# A nanobody against a nucleoside deaminase, one step at a time

The starting design was a nanobody (VHH) modelled against a nucleoside deaminase from Gammaproteobacteria. The target sequence may represent only one domain of the enzyme.

Target sequence: PARRPFGAVLVRNDEIVAESVNTFHLSGDPTAHAELNAVRDLAARLGSAVLRECVIYASGQPCPMCLSALYLTGVREVFFANSN

Starting nanobody: EVQLVESGGGLVQPGGSLRLSCAASGFTVTRAGMAWFRQAPGKEREGVSGILIALGATFYADSVKGRFTISSDNAKNTVYLQMNSLRPEDTAVYYCARVTLKGPDLLRESNMAYWGKGTLVTVSS

Predicted starting complex, target first:
């Protein structure tokens, strides 16, 4: 089966509270990276303050745009959860 | 209440196969990090395999890579460990765990949130 697209999950209190994949190929938006999508989704649903309580797991190293968004929003840690 | 119930352990000959099951309740496995650990007599408990289902990521200890496969049936809220090409050194009590998601290594014991009771696997002639 095909490999999963680049993904990201936001975690609060050991529970995944948002998850997304890169959606550039669906929307045409070149910034629709998994990390950014996850941050936007969580902020819209639960408010942006919750992001300061989260860590994020991504399937690869986030790009500079996504890292900047994560730092701006206060996400505590960034981890890479690559299959080995 | 969070519960993890392992099953599928038993006695098997070297080279054989077993599939372990971990039925979870009180939380949804797709919203958590899940892992299998094992403890052989006289040894420290060690991580065997982990899965972050939401991200599609699986992890294996070097000693089992290529022989063991972690998977899930999300509808049954169940995680599996398919163990092939079993060796005597795989003999251990196998534990299912919901792991904490506070670090990059899902297989570190100190990151555990909840444990199952364990299921014994014995690989012997």
């Amino acid at each position: 089966p095909a490999r999963r697209p680049f993904g990201a999950v936001l975690v609060r209190n050991d529970e995944i509270v948002a998850e997304s994949v890169n959606t550039f190929h669906l929307s045409g938006d070149p910034t629709a990276h998994a990390e950014l999508n996850a941050v936007r989704d969580l902020a819209a649903r639960l408010g942006s303050a919750v992001l300061r309580e989260c860590v994020i797991y991504a399937s690869g190293q986030p790009c500079p745009m996504c890292l900047s968004a994560l730092y701006l929003t206060g996400v505590r840690e960034v981890f890479f959860a690559n299959s080995n | 209440e969070v519960q993890l119930v392992e099953s599928g352990g038993g006695l098997v000959q070297p080279g054989g196969s077993l599939r372990l099951s971990c039925a979870a309740s009180g939380f949804t496995v797709t919203r958590a990090g899940m892992a299998w650990f094992r403890q052989a007599p006289g040894k420290e408990r060690e991580g065997v395999s982990g899965i972050l289902i939401a991200l599609g990521a699986t992890f294996y200890a070097d000693s089992v890579k290529g022989r063991f496969t972690i998977s899930s049936d999300n509808a049954k809220n169940t995680v599996y460990l398919q163990m092939n090409s079993l060796r005597p050194e795989d003999t251990a009590v196998y534990y299912c765990a919901r792991v904490t998601l506070k670090g990059p290594d899902l297989l570190r014991e100190s990151n555990m949130a909840y444990w199952g009771k364990g299921t014994l696997v014995t690989v012997s002639s």

All structures and binding effects here were computed, not measured, and may be mistaken. Residues are numbered sequentially along each chain, without an antibody scheme.

The nanobody rested its three binding loops on a site made largely of strands. In CDR1, Arg31 hydrogen-bonded to the backbone of target Ile16. In CDR2, Leu52 and Leu55 covered a mostly nonpolar patch around target Tyr57, while later residues reached the end of the target chain. CDR3 stretched from target Asp14 past Tyr57 to Phe79. Each step made one or two swaps in the best design so far.

## CDR2 and CDR3 around target Tyr57

The first step put glutamate in place of Leu52 and phenylalanine in place of Leu55. Both leucines had touched target Tyr57. Leu55 had also covered target Gly7, Ala8, Val9, Ala58 and Ser59, with a backbone hydrogen bond to Arg4. The variant's predicted affinity came out far behind that of the starting design, and it could not be placed reliably on the target. A charge and a bulky ring may both have suited this patch poorly.

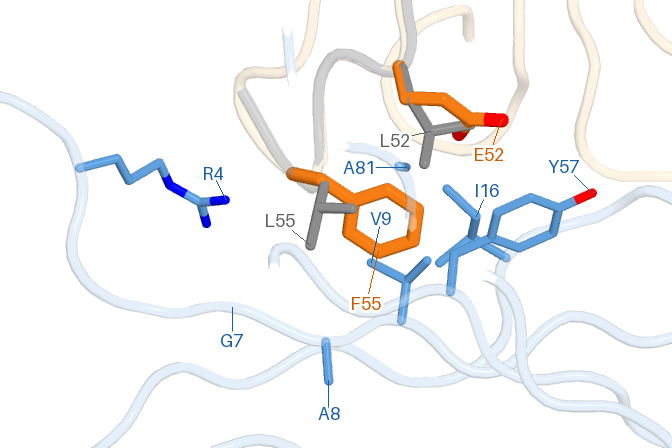
Glutamate and phenylalanine in place of Leu52 and Leu55, overlaid on the earlier pose near target Val9 and Tyr57, with old side chains gray, new ones orange and target residues blue. In every panel, a dashed line is a polar contact in that particular model; the description keeps to bonds found in a majority of the models.

Next came threonine in place of Leu101 and leucine in place of Gly103. Leu101 had lain against target Val11 and Tyr57 and made a backbone hydrogen bond to Asp14, while Gly103 had made one to target Tyr57. The complex was predicted to hold far less tightly than with the starting design. No dependable pose emerged, but the swaps plausibly removed nonpolar contact and crowded the loop.

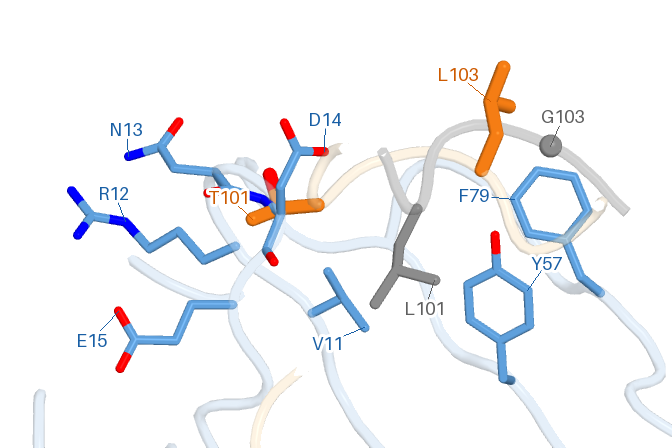
Threonine and leucine in place of Leu101 and Gly103, overlaid on the earlier pose near target Val11, Asp14 and Tyr57.

The third step paired aspartate in place of Thr58 with leucine in place of Gly103. Thr58 had formed backbone hydrogen bonds with target Ser83 and Asn84. These swaps left the nanobody a far weaker predicted binder, with no settled position. Suspicion fell on the recurring leucine, although it was never tested alone.

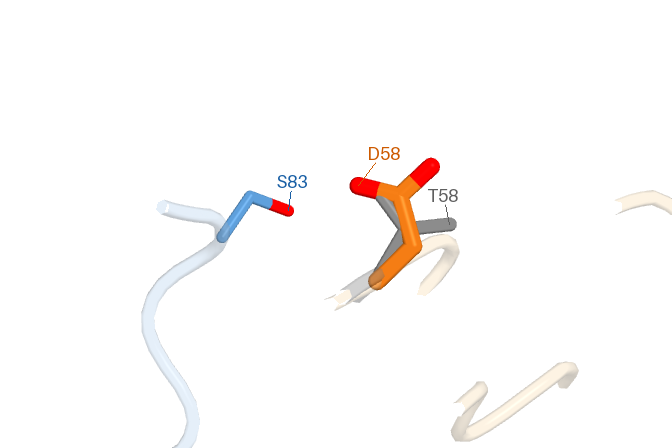
Aspartate in place of Thr58, overlaid on the earlier pose beside target Ser83.

## The target's strands and their margins

The fourth step put lysine in place of Arg31 and glycine in place of Leu55, the residue covering the nonpolar patch. Arg31 had leaned on target Glu15 as well as bonding to Ile16. The pair severely compromised computed affinity and gave no trustworthy pose. Lysine kept the charge but offered fewer hydrogen-bond donors, and glycine removed a whole side chain, so either could have been responsible.

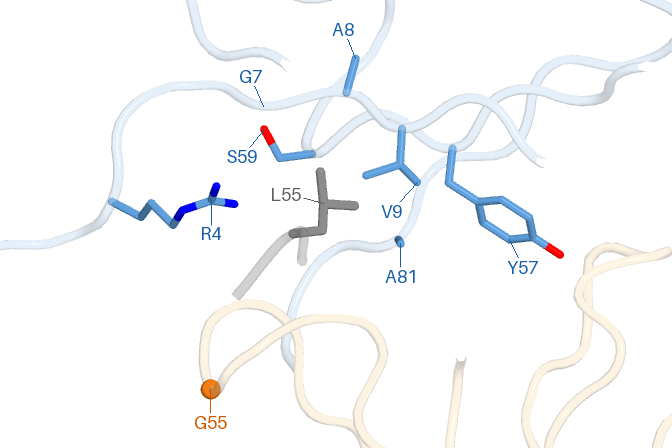
Glycine in place of Leu55, overlaid on the earlier pose near target Gly7, Ala8, Val9 and Tyr57.

Lysine in place of Ala54 was then combined with serine in place of Leu101. Ala54 had only grazed target Arg4, Val9, Ile16 and Glu19, whereas Leu101 had sat against target Val11 and Tyr57. The predicted consequence for complex formation was a large loss. The geometry was uncertain, but a small, polar serine was probably a poor substitute for leucine on that surface.

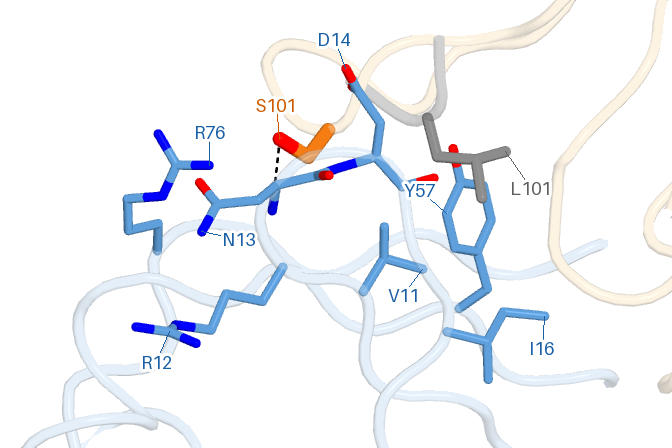
Serine in place of Leu101, with target Val11, Asp14 and Tyr57.

The sixth step put glutamine in place of Phe59 and isoleucine in place of Pro104. The old residues had rested on target Ala81 and Phe79, respectively. The forecast was that binding would weaken greatly, and no clear arrangement was found. Losing an aromatic face, or proline's restraint on the loop, might have loosened this side of the interface.

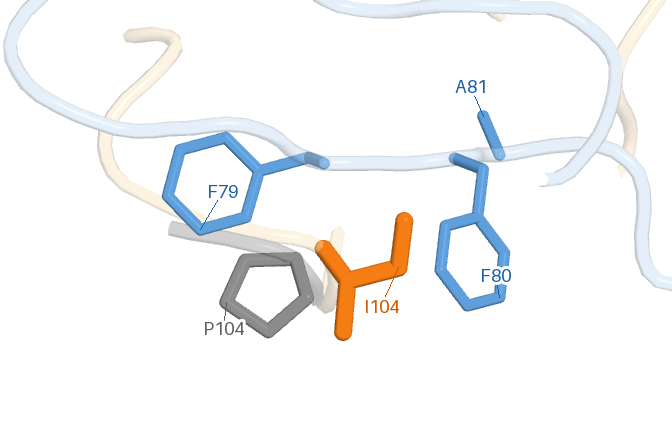
Isoleucine in place of Pro104, with target Phe79, Phe80 and Ala81.

The seventh step tried phenylalanine in place of Leu101, the contact with target Val11, Tyr57 and Asp14. Its modelled affinity came out behind that of the starting design. The ring kept those partners and added target Ile16. Elsewhere, binder Ala54 met target Glu19, and binder Leu106 met target Tyr57. However, binder Leu55 lost target Tyr57 and Ala58, and binder Ala57 lost target Ala81. The larger side chain seemed to gain local contact at the expense of CDR2.

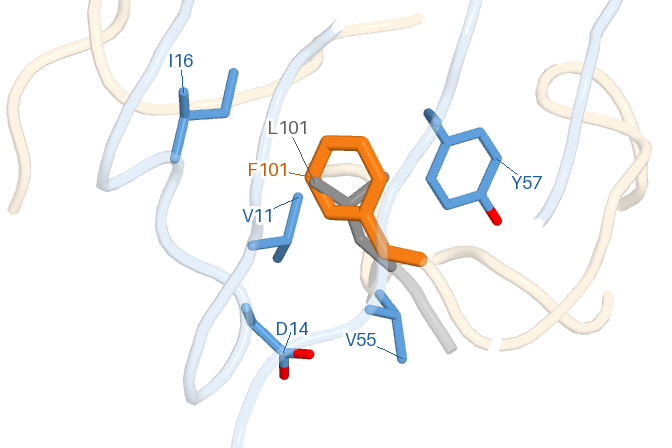
Phenylalanine in place of Leu101, with target Val11, Ile16 and Tyr57.

Serine in place of Arg31 followed, together with valine in place of Thr100. The arginine had engaged target Glu15 and Ile16, and the threonine had touched target Asp14. This complex was expected to hold far less tightly than the starting one, and its pose was unresolved. Removing a positive charge and a hydroxyl from their original places may have spoiled the match to this acidic stretch.

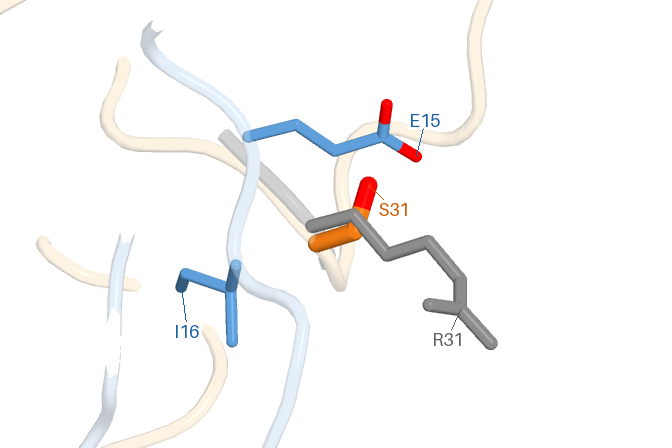
Serine in place of Arg31, overlaid on the earlier pose beside target Glu15 and Ile16.

## The flank at target Phe79 and Ala81

The ninth step put asparagine in place of Thr100 and methionine in place of Pro104, changing the contacts with target Asp14 and Phe79. In the prediction, this left a far weaker binder than the starting design, with no reliable placement. A flexible methionine could have let CDR3 lose its shape, though the asparagine's share remained unknown.

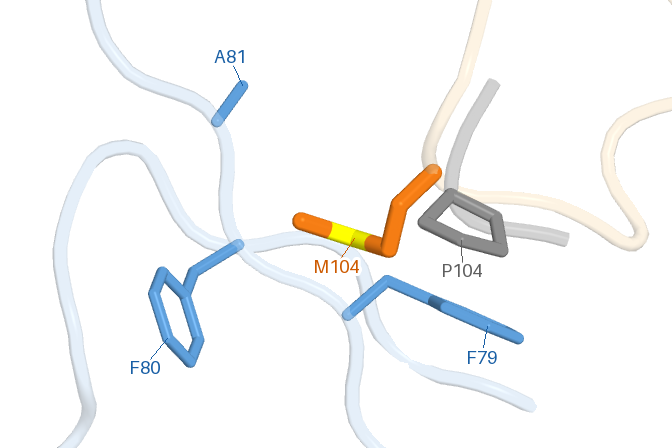
Methionine in place of Pro104, with target Phe79, Phe80 and Ala81.

The tenth step tried tryptophan in place of Phe59, which had rested on target Ala81. The swap boosted predicted affinity, and this variant became the best design so far. Trp59 still lay on target Ala81, while backbone hydrogen bonds disappeared from binder Thr58 to target Ser83 and Asn84, and from binder Tyr60 to target Asn84. A broader ring may have covered the surface better, but the contacts did not explain the gain.

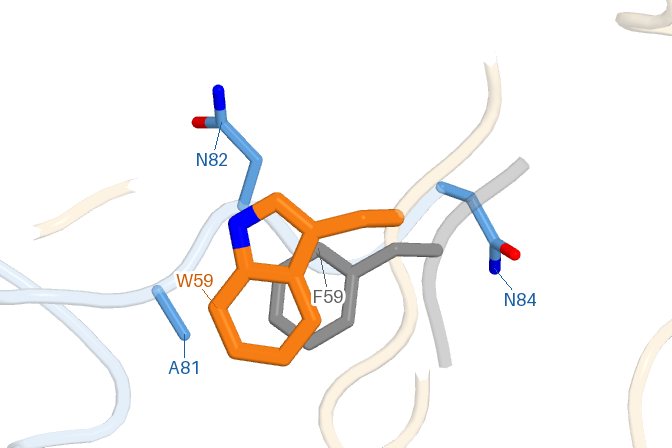
Tryptophan in place of Phe59, with target Ala81, Asn82 and Asn84.

## Around target Glu19 and Asp14

With Trp59 carried forward, the next step put arginine in place of Ala54 and serine in place of Thr100. Ala54 had merely brushed target Val9, Ile16 and Glu19, and Thr100 had pressed against target Asp14. The computed consequence for binding was a gain, so both swaps joined Trp59 in the best design so far.

Arg54 lay against target Phe6 and Glu19, making a backbone-to-backbone hydrogen bond with the former and a salt bridge with the latter. Binder Arg31 also gained a salt bridge to target Glu19, while Ser100 hardly reached target Asp14. A long, positive side chain beside the glutamate offered a plausible explanation, but neither swap was tested separately.

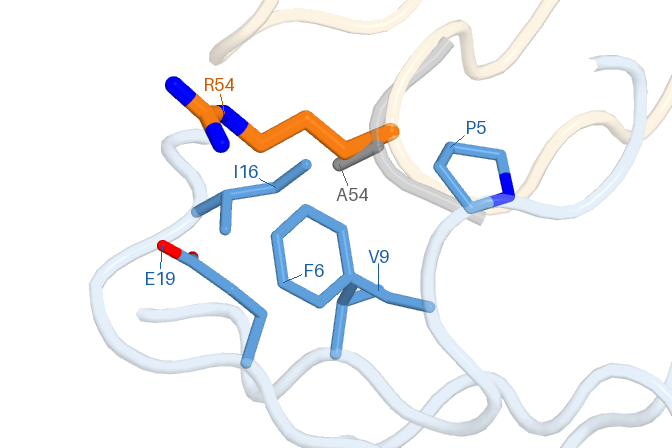
Arginine in place of Ala54, with target Phe6, Ile16 and Glu19.

The twelfth step put threonine in place of Gly103, whose backbone had bonded to target Tyr57. The expectation was much weaker binding than with the best design so far. That bond survived, and binder Leu101 gained its own to target Tyr57. Yet target Asp14 lost its packing and hydrogen bond with Leu101, along with its salt bridge to binder Lys102. Accommodating a branched side chain apparently shifted the neighbouring part of the loop.

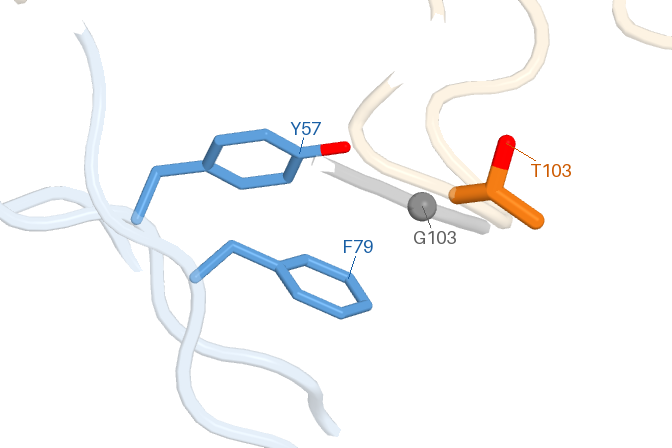
Threonine in place of Gly103, with target Tyr57 and Phe79.

Glutamine in place of Gly103 then changed the same contact with target Tyr57. Set against the best design so far, its predicted affinity came out far behind. Again the backbone bond remained while binder Leu101 let go of target Asp14. Since glutamine does not branch near the backbone, the likelier lesson was that the loop needed glycine's small size or its freedom to bend.

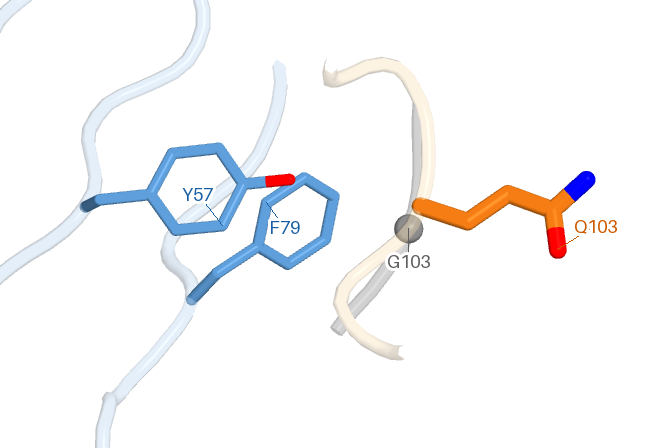
Glutamine in place of Gly103, with target Tyr57 and Phe79.

## CDR1 along target Ile16

The fourteenth step put glutamate in place of Arg31, which had bonded to the backbone of target Ile16 and paired with Glu19. The complex was modelled as far less tight than with the best design so far, and no convincing pose was found. The reversed charge probably cost the salt bridge and repelled target Glu15 and Glu19.

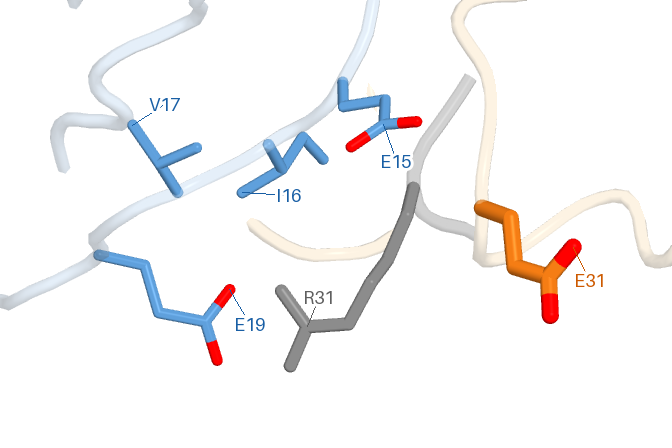
Glutamate in place of Arg31, with target Glu15, Ile16 and Glu19.

Valine in place of that same Arg31 came next, with valine in place of Ile53, which had made no lasting target contact. The pair left a much weaker predicted binder whose position was uncertain. Valine could not supply arginine's charge or side-chain hydrogen bonds, although shortening Ile53 might also have disturbed CDR2 from within.

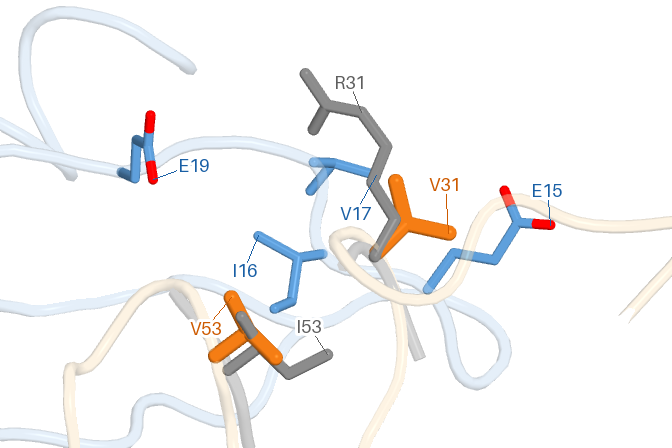
Valines in place of Arg31 and Ile53, with target Glu15, Ile16, Val17 and Glu19.

## The surface from target Val11 to Phe79

The sixteenth step put lysine in place of Leu52 and tyrosine in place of Leu101. Both leucines had touched target Tyr57, and Leu101 had also engaged target Val11 and Asp14. The swaps sharply compromised predicted affinity relative to the best design so far, leaving no credible pose. A charge and a large polar ring presumably fitted badly where compact, nonpolar side chains had sat.

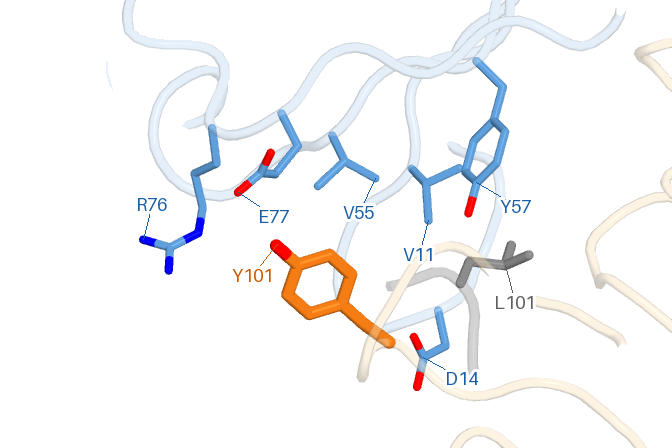
Tyrosine in place of Leu101, overlaid on the earlier pose near target Val11, Asp14 and Tyr57.

The seventeenth step tried glycine in place of Pro104, which had lain against target Phe79. The predicted consequence, compared with the best design so far, was a loss. The Phe79 contact vanished, though Gly104 and Leu101 gained backbone hydrogen bonds to target Tyr57, and Ser100 bonded to target Asp14. That aspartate lost its packing with binder Leu101 and its salt bridge with Lys102, and binder Arg31 lost its backbone pairing with target Ile16. A looser loop seemed to have settled into a less useful arrangement.

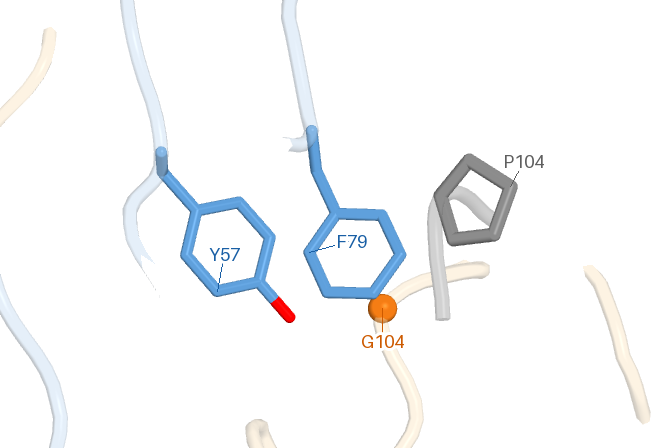
Glycine in place of Pro104, with target Tyr57 and Phe79.

## The whole interface

The best design overall carried Arg54, Trp59 and Ser100. It was predicted to bind far better than the starting design, with moderate confidence in the modelled interface.

Final nanobody: EVQLVESGGGLVQPGGSLRLSCAASGFTVTRAGMAWFRQAPGKEREGVSGILIRLGATWYADSVKGRFTISSDNAKNTVYLQMNSLRPEDTAVYYCARVSLKGPDLLRESNMAYWGKGTLVTVSS

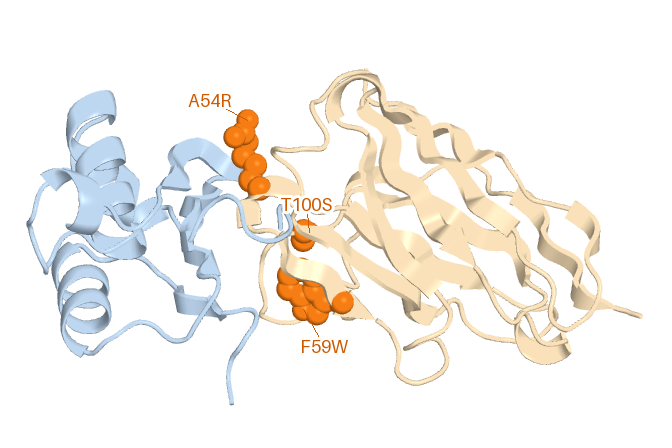
The final complex, with the target pale blue, the binder pale orange and the changed side chains Arg54, Trp59 and Ser100 as orange spheres.

The predictions favored a binder with a compact nonpolar centre and positive charge beside the target's acidic residues. Leucines at binder positions 52, 55 and 101 covered the surface around target Tyr57. Arginines at 31 and 54 paired with target Glu19 and bonded to the target backbone, while binder Lys102 paired with target Asp14. CDR3 fared best with glycine at 103 and with proline at 104 against target Phe79. Tryptophan was preferred to phenylalanine at binder position 59, although it was not among the steady final contacts, and serine at 100 was supported only in company with Arg54.

The predictions argued against reversing the charge at binder position 31, adding a side chain at 103, enlarging Leu101 to an aromatic ring or giving up Pro104. Charged or polar replacements for the central leucines also fared poorly, though only paired swaps tested them. New contacts did not pay off when they came with Leu55 slipping on its patch or CDR3 losing its established hold on target Asp14.